The target was 7,8-dihydroneopterin aldolase from Gammaproteobacteria, an enzyme of folate biosynthesis.

Target sequence: MLNGDKIYVEDLRVKATIGIFDWEKKIKQDVSISYEIPHDNVKAAKADAIEATTDYKSITKGIISFVENNKFELVETFAEKIAELVIKDFNIDEIRLRVSKPGALRFSKDVGVIIERDKSSYE

Starting minibinder, 83 residues: QSEEEQNQEFLNTLSPRIQRRVIRYARRRLEDPERYANFDPDENAEFFPEEDDDEDYYYRQYTYFLYYLFQNPDILRQFLRRQ

A model of the two together, with the target as the first chain:
């Protein structure tokens, strides 16, 4: 039961260097990052204390720093690297992650990739 | 491959209608820089009143390309001379 609870961040906007053309390497483009990770909501609620909840603030800061300091051609590459960062560096058991370029496709809200990774992905 | 050649290569990936739009707005930026001084490639609907072009996996890409040109006037002039 508890292993179904998630904490999430939706539509984190970060300015990234992304794309296949040289001109894209000279500007920042807005990317959207959303993720879900395991959370023990009962434990956090019983304690009613910030130290008993999942530290999504530190994870999000790590994601922002990574995206701001790296350049890739594809959203797929950002997604793989972010998932690995979250699982390995923050010792998170699993993640469902969306990386996308909002408004990249007319008449759509968003277009991008969704991946799911866990610790066994990196063995 | 030079920056000029790569910029032309990108333009050539767009439909003819979008190519004409990019060229038109690049010229307008050169003619009236103040109009585009606060251009935001992510919130630009008011800068592109003709919005019914449906070819559009790349429509956001061309607004970012215009932003790049707008930030680099010498490149913008060079781009326009080739057209």
């Amino acid at each position: 039961m508890l292993n179904g609870d998630k904490i999430y961040v939706e539509d984190l906007r970060v300015k990234a260097t992304i794309g296949i053309f040289d001109w894209e390497k000279k500007i920042k483009q807005d990317v959207s990052i959303s993720y879900e990770i395991p959370h023990d909501n009962v434990k956090a609620a019983k304690a009613d204390a910030i130290e008993a909840t999942t530290d999504y603030k530190s994870i999000t800061k790590g994601i922002i720093s990574f995206v701001e300091n790296n350049k890739f051609e594809l959203v797929e590459t950002f997604a793989e690297k972010i998932a690995e960062l979250v699982i390995k560096d923050f010792n998170i058991d699993e993640i469902r992650l969306r990386v996308s370029k909002p408004g990249a496709l007319r008449f759509s809200k968003d277009v991008g990739v969704i991946i799911e990774r866990d610790k066994s992905s990196y063995e | 491959q030079s920056e000029e050649e790569q910029n032309q290569e990108f333009l050539n990936t767009l439909s003819p209608r979008i190519q004409r739009r990019v060229i038109r707005y690049a010229r307008r930026r050169l003619e009236d820089p103040e109009r585009y001084a606060n251009f935001d490639p992510d919130e630009n609907a008011e800068f592109f009143p003709e919005e019914d072009d449906d070819e559009d996996y790349y429509y956001r890409q061309y607004t970012y390309f215009l932003y790049y040109l707008f930030q680099n006037p010498d490149i913008l002039r060079q781009f326009l001379r080739r057209q």

The target site included a short helix carrying Asp22, Trp23, Glu24 and Lys26, flanked by Phe21 and Ile27, along with neighboring strands and the loop beginning at Gly103. The binder met it mainly through helices 1 and 3. All structures and binding effects described here were computed, and none was tested experimentally.

The first variant was Glu51Lys + Tyr59Phe, in the binder loop before helix 3. Glu51 had no stable target contact, while Tyr59 rested on target Leu105. With these substitutions, the binder was predicted to bind about as tightly as the starting design, which remained the running best. Phe59 still met Leu105, suggesting that the hydroxyl mattered little, and binder Arg60 gained a hydrogen bond to the backbone of target Gly103.

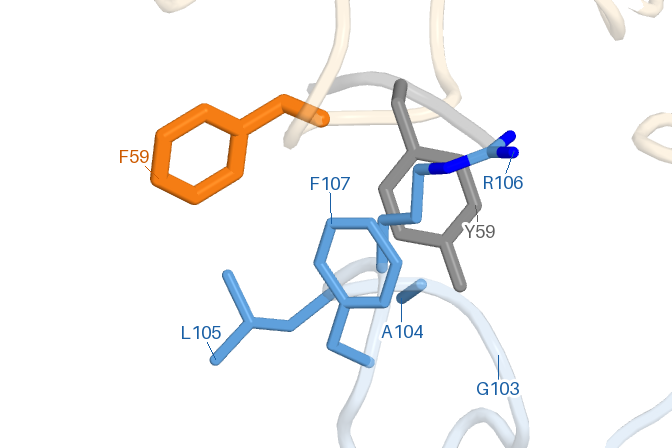
Tyr59Phe is shown near target Gly103 to Phe107, with the old side chain gray, the new one orange and target residues blue. Here and below, any dashes link polar atoms that lie close in one sampled model; a bond that most other predictions lack is treated as absent in the text.

Glu51Ser + Asp52Leu replaced two loop acids, neither in steady contact with the target. The variant was computed to bind about as strongly as the running best and was not kept. Leu52 lay against target Arg106 and Phe107, and the backbone of binder Pro49 hydrogen-bonded to Arg106, but these additions brought no clear benefit.

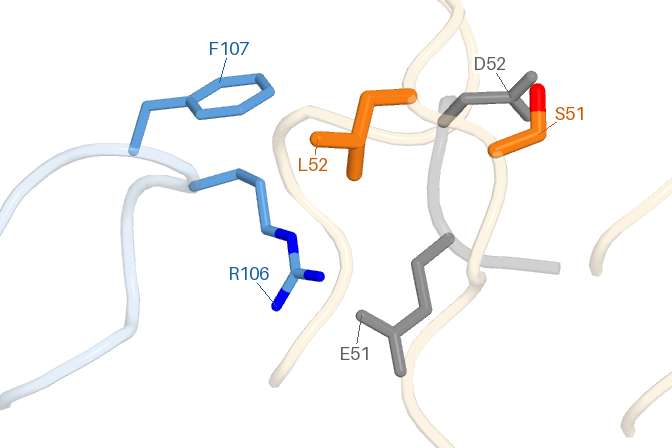
Glu51Ser + Asp52Leu is shown with target Arg106 and Phe107.

Phe65Met changed a helix 3 residue that sat against target Trp23. When modeled, it greatly impaired binding and was discarded. The binder could no longer be placed reliably on the target. Methionine is hydrophobic, but its flexible chain probably could not replace a flat ring against the indole.

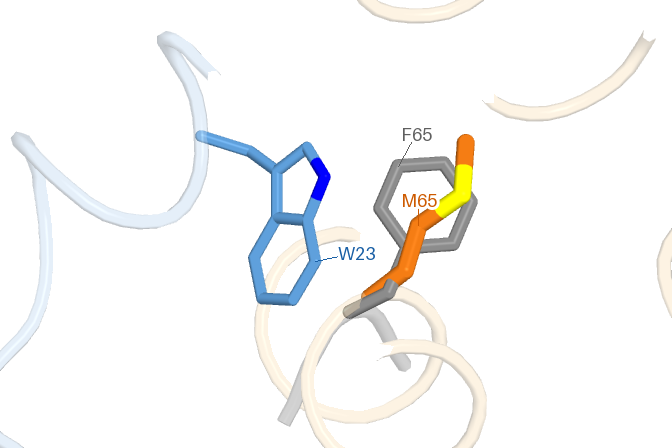
Phe65Met is shown beside target Trp23.

Tyr59Thr + Tyr64His + Phe65Val + Tyr67Phe altered four aromatics in and just before helix 3. Tyr59, Phe65 and Tyr67 touched target Leu105, Trp23 and Ile27, respectively. Tyr64 lay across target Trp23, Ile27 and Gln29 and hydrogen-bonded to the Asp30 backbone. Carrying these substitutions, the binder fell far below the running best in predicted binding and was dropped. No dependable pose emerged. Reduced aromatic packing was a plausible cause, though no single substitution could be blamed.

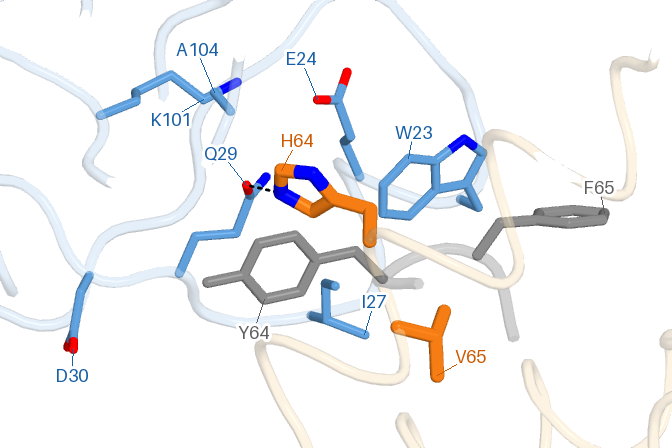
Tyr64His and Phe65Val are shown with target Trp23, Ile27, Gln29 and Asp30.

Glu51Asp + Tyr57Glu changed two loop residues that lacked stable target contacts. With this pair, the binder was predicted to bind far more tightly, and it became the running best. Neither new residue held a contact, but the pose shifted. Binder Glu9 now met target Phe21, and binder Ser15 hydrogen-bonded to target Arg106, although binder Arg17 brought a like charge near that arginine. The benefit was probably indirect, perhaps through loop shape or added negative charge, and could not be assigned to either substitution.

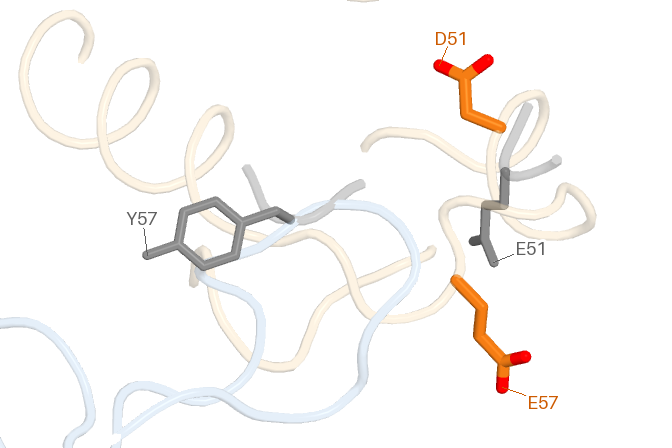
Glu51Asp + Tyr57Glu is shown with the old binder laid onto the new pose and no target residue near enough to draw.

Glu55Arg + Asp56Glu altered the same loop, where Glu55 leaned on target Phe107 and Asp56 formed a salt bridge with target Arg106. The variant was computed to bind much less strongly than the running best and was set aside. Its placement became uncertain. Arg55 may have repelled the target arginine, or the longer Glu56 may have misaligned the salt bridge.

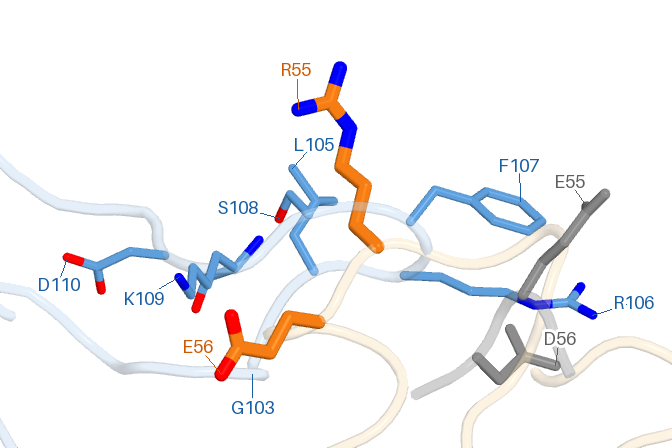
Glu55Arg + Asp56Glu is laid onto the earlier pose, near target Arg106, Phe107 and Lys109.

Phe65Tyr added a hydroxyl to the helix 3 ring facing target Trp23. In the model it sharply impaired binding, and phenylalanine stayed. No credible arrangement of the complex was found. Aromaticity alone seemed insufficient, perhaps because the hydroxyl lacked room or a hydrogen-bond partner.

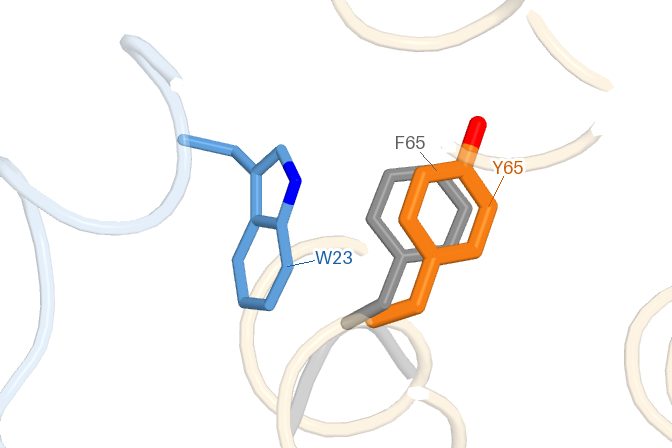
Phe65Tyr is laid onto the earlier pose beside target Trp23.

Gln61Tyr changed a residue early in helix 3 whose only contact was a backbone-to-backbone hydrogen bond with target Gly103. Carrying it, the binder improved in predicted binding and became the running best. Tyr61 kept that bond, packed against target Trp23, Glu24 and Ala104, and hydrogen-bonded to Glu24. The ring probably filled space between the target's helix and loop while offering a polar tip to the acid. Elsewhere, binder Glu55 gained a salt bridge to target Arg106, while binder Gln6 lost its bond to the target Asp22 backbone and binder Glu9 left target Phe21.

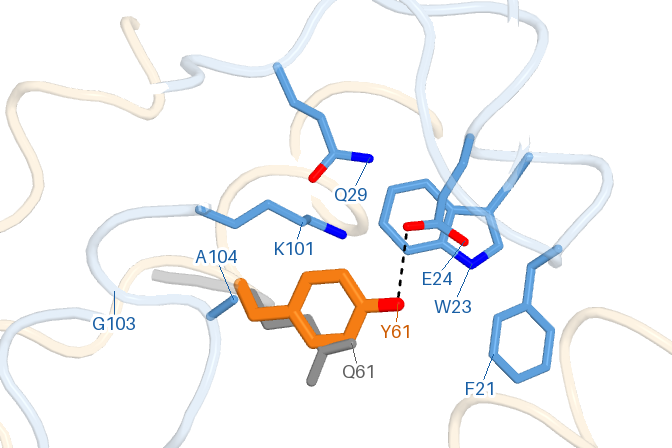
Gln61Tyr is shown among target Trp23, Glu24, Gly103 and Ala104.

Phe65Met + Tyr68Glu replaced two helix 3 rings that touched target Trp23, with Tyr68 also reaching target Lys26. With both substitutions, the binder was expected to bind far less tightly, and neither was kept. The model gave no trustworthy pose. Phe65Met alone had done similar damage earlier, so the effect of Glu68 remained unknown.

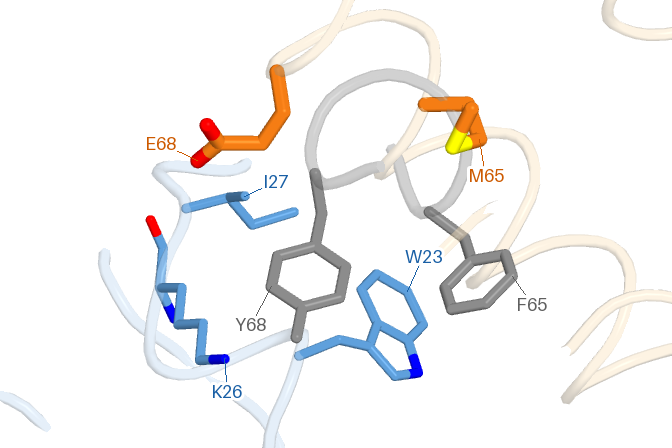
Phe65Met + Tyr68Glu is shown with target Trp23, Lys26 and Ile27.

Arg60Ile + Phe65Val also lay in helix 3, where Arg60 touched target Gly103 and shared a backbone hydrogen bond with it, and Phe65 met target Trp23. The variant was predicted to bind much less strongly than the running best and was rejected. Its position on the target was unresolved. Both new residues were beta-branched, which tends to destabilize helices, and valine was probably too small to cover the tryptophan.

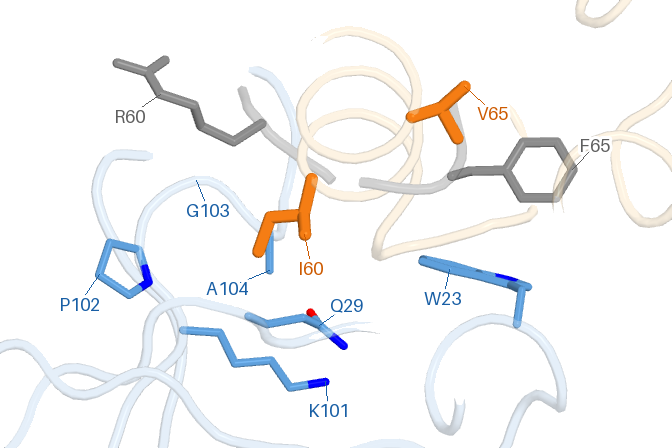
Arg60Ile + Phe65Val is shown near target Trp23, Pro102 and Gly103.

Phe65Gln put a polar amide in place of the ring against target Trp23. Modeled alone, it severely impaired binding and was not retained. The complex again lacked a reliable pose. Together with the methionine and tyrosine results, this suggested a need for a side chain both flat and nonpolar.

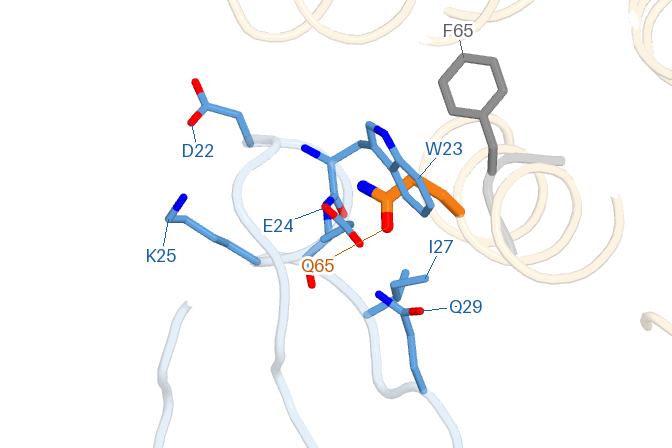
Phe65Gln is laid onto the earlier pose near target Trp23, Glu24 and Ile27.

Gln6Asp + Glu31Arg + Glu43Gln + Asn44Pro spanned helix 1, helix 2 and the following loop. Only Gln6 had a steady contact, touching and hydrogen-bonding to target Asp22. Carrying all four, the binder improved in computed binding and became the running best. Asp6 nestled against target Phe21 and Asp22 and hydrogen-bonded to the backbones of Asp22 and Trp23. A short carboxylate suits the exposed amides at the start of a helix, which may have outweighed repulsion from Asp22. Binder Glu9 and Tyr68 regained contact with target Phe21 and Ile27, respectively, and binder Tyr64 hydrogen-bonded to target Lys15. No substitution was tested separately, so the credit stayed with the set.

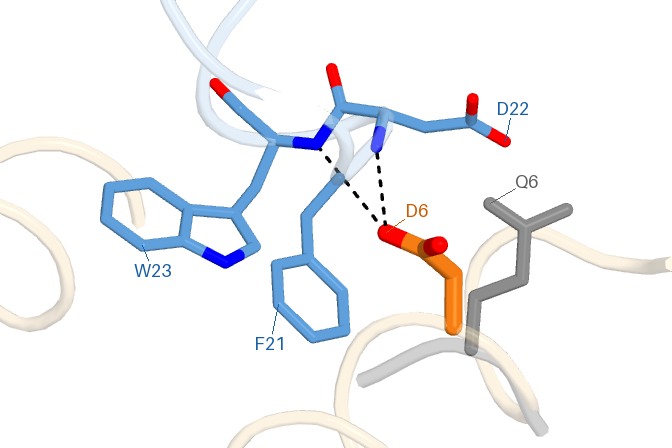
Gln6Asp is shown with target Phe21, Asp22 and Trp23.

Phe10Asn + Asp42His + Glu55Gln + Tyr64His ranged across the interface. Phe10 in helix 1 touched target Phe21 and Trp23, loop residue Asp42 paired with target Lys15, and Glu55 met target Phe107. Tyr64 combined packing around target Trp23 with hydrogen bonds to Lys15 and Asp30. With these substitutions, the binder was predicted to bind far less tightly, and the running best stood. No convincing pose remained, possibly because aromatic packing and a salt bridge were disturbed together.

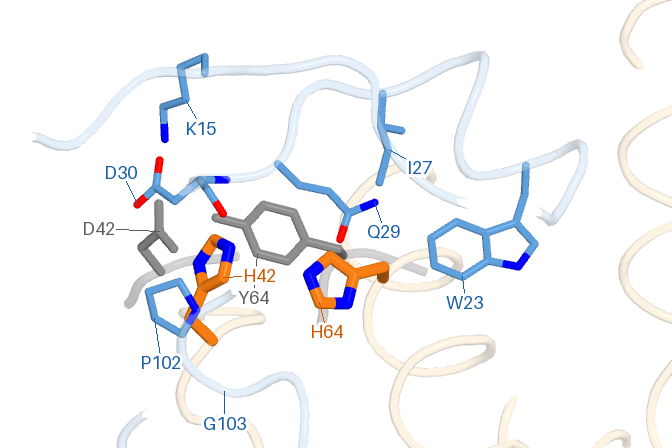
Asp42His and Tyr64His are shown with target Lys15, Trp23, Gln29 and Asp30.

Ser15Asp + Tyr59Asp changed two loop residues beside target Arg106. Ser15 hydrogen-bonded to it, and Tyr59 lay against both it and Leu105. The variant was computed to bind much less strongly than the running best and was dropped. Both aspartates formed salt bridges with Arg106, but the Leu105 contact vanished. Binder Glu55 and Arg60 also lost their packing on target Phe107 and Gly103, and binder Asp6 lost its bond to the target Trp23 backbone. The new charge pairs apparently could not repay these losses.

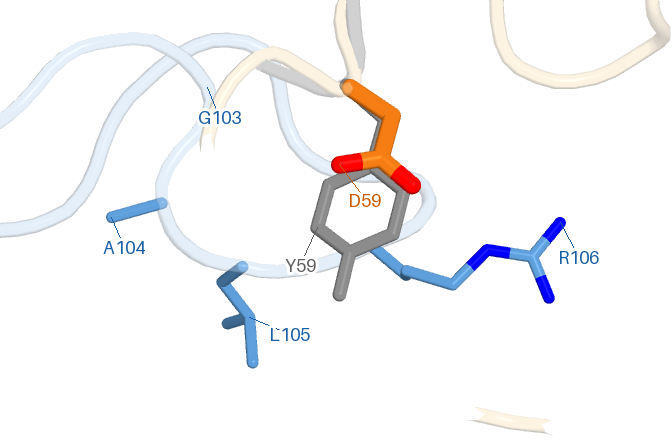
Tyr59Asp is shown beside target Gly103 to Arg106.

Glu9Asn + Glu55Asp + Phe65Gln + Tyr67Arg replaced residues touching target Phe21, Phe107, Trp23 and Ile27, respectively. When modeled, the combination greatly impaired binding and was discarded. Its contacts could not be read with confidence. Phe65Gln, already damaging alone, may have been enough to explain the result.

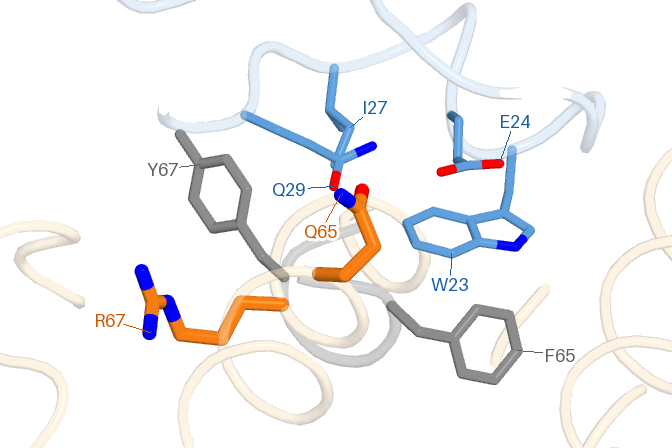
Phe65Gln and Tyr67Arg are laid onto the earlier pose near target Trp23 and Ile27.

Glu55Val + Arg60Leu made two charged positions hydrophobic, one in the loop against target Phe107 and one in helix 3 against target Gly103. Carrying them, the binder was heavily impaired in predicted binding relative to the running best and was not kept. Val55 only grazed Phe107, and Leu60 still touched Gly103 but without the backbone hydrogen bond. Binder Ser15, Arg17 and Ile18 all lost contact with target Arg106, suggesting a looser fit along that target loop.

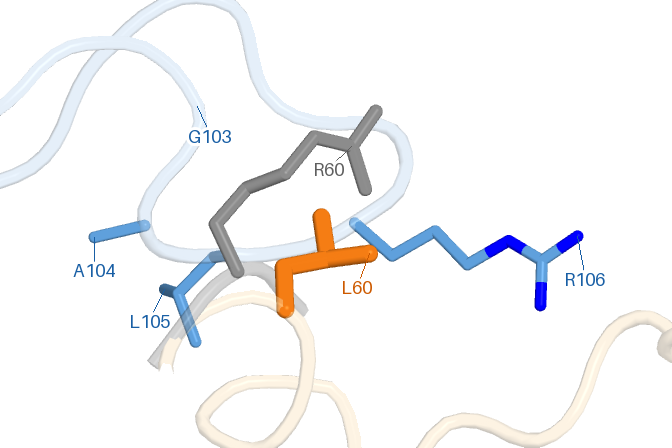
Arg60Leu is shown near target Gly103 to Arg106, with the old binder laid onto the new pose.

The best design overall carried Gln6Asp + Glu31Arg + Glu43Gln + Asn44Pro + Glu51Asp + Tyr57Glu + Gln61Tyr. It had a confidently modeled interface and was predicted to bind far better than the starting design.

Final sequence: QSEEEDNQEFLNTLSPRIQRRVIRYARRRLRDPERYANFDPDQPAEFFPEDDDDEDEYYRYYTYFLYYLFQNPDILRQFLRRQ

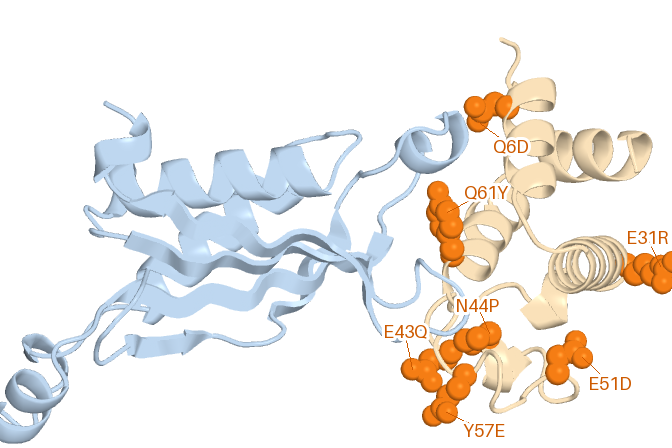
The final complex is shown with the target pale blue, the binder pale orange and side chains differing from the start as orange spheres.

The predictions favored a binder that surrounded target Trp23 with aromatic side chains, here Phe10, Tyr61, Tyr64, Phe65 and Tyr68, with Tyr67 covering target Ile27. Single substitutions supported phenylalanine at position 65 and tyrosine at 61, while evidence for the others came from contacts and combined changes. Around this core, the favored design placed Asp6 against the backbone of target Asp22 and Trp23, Asp42 against target Lys15, and Ser15 and Asp56 against target Arg106. Its acidic loop also supplied packing, with Tyr59 on target Leu105 (phenylalanine was tolerated in the starting design) and Glu55 on target Phe107, while binder positions 60 and 61 made backbone hydrogen bonds to target Gly103. The predictions disfavored flexible, small or polar replacements for Phe65, combinations that stripped charge from positions 55 and 60, and salt bridges gained at the expense of existing packing.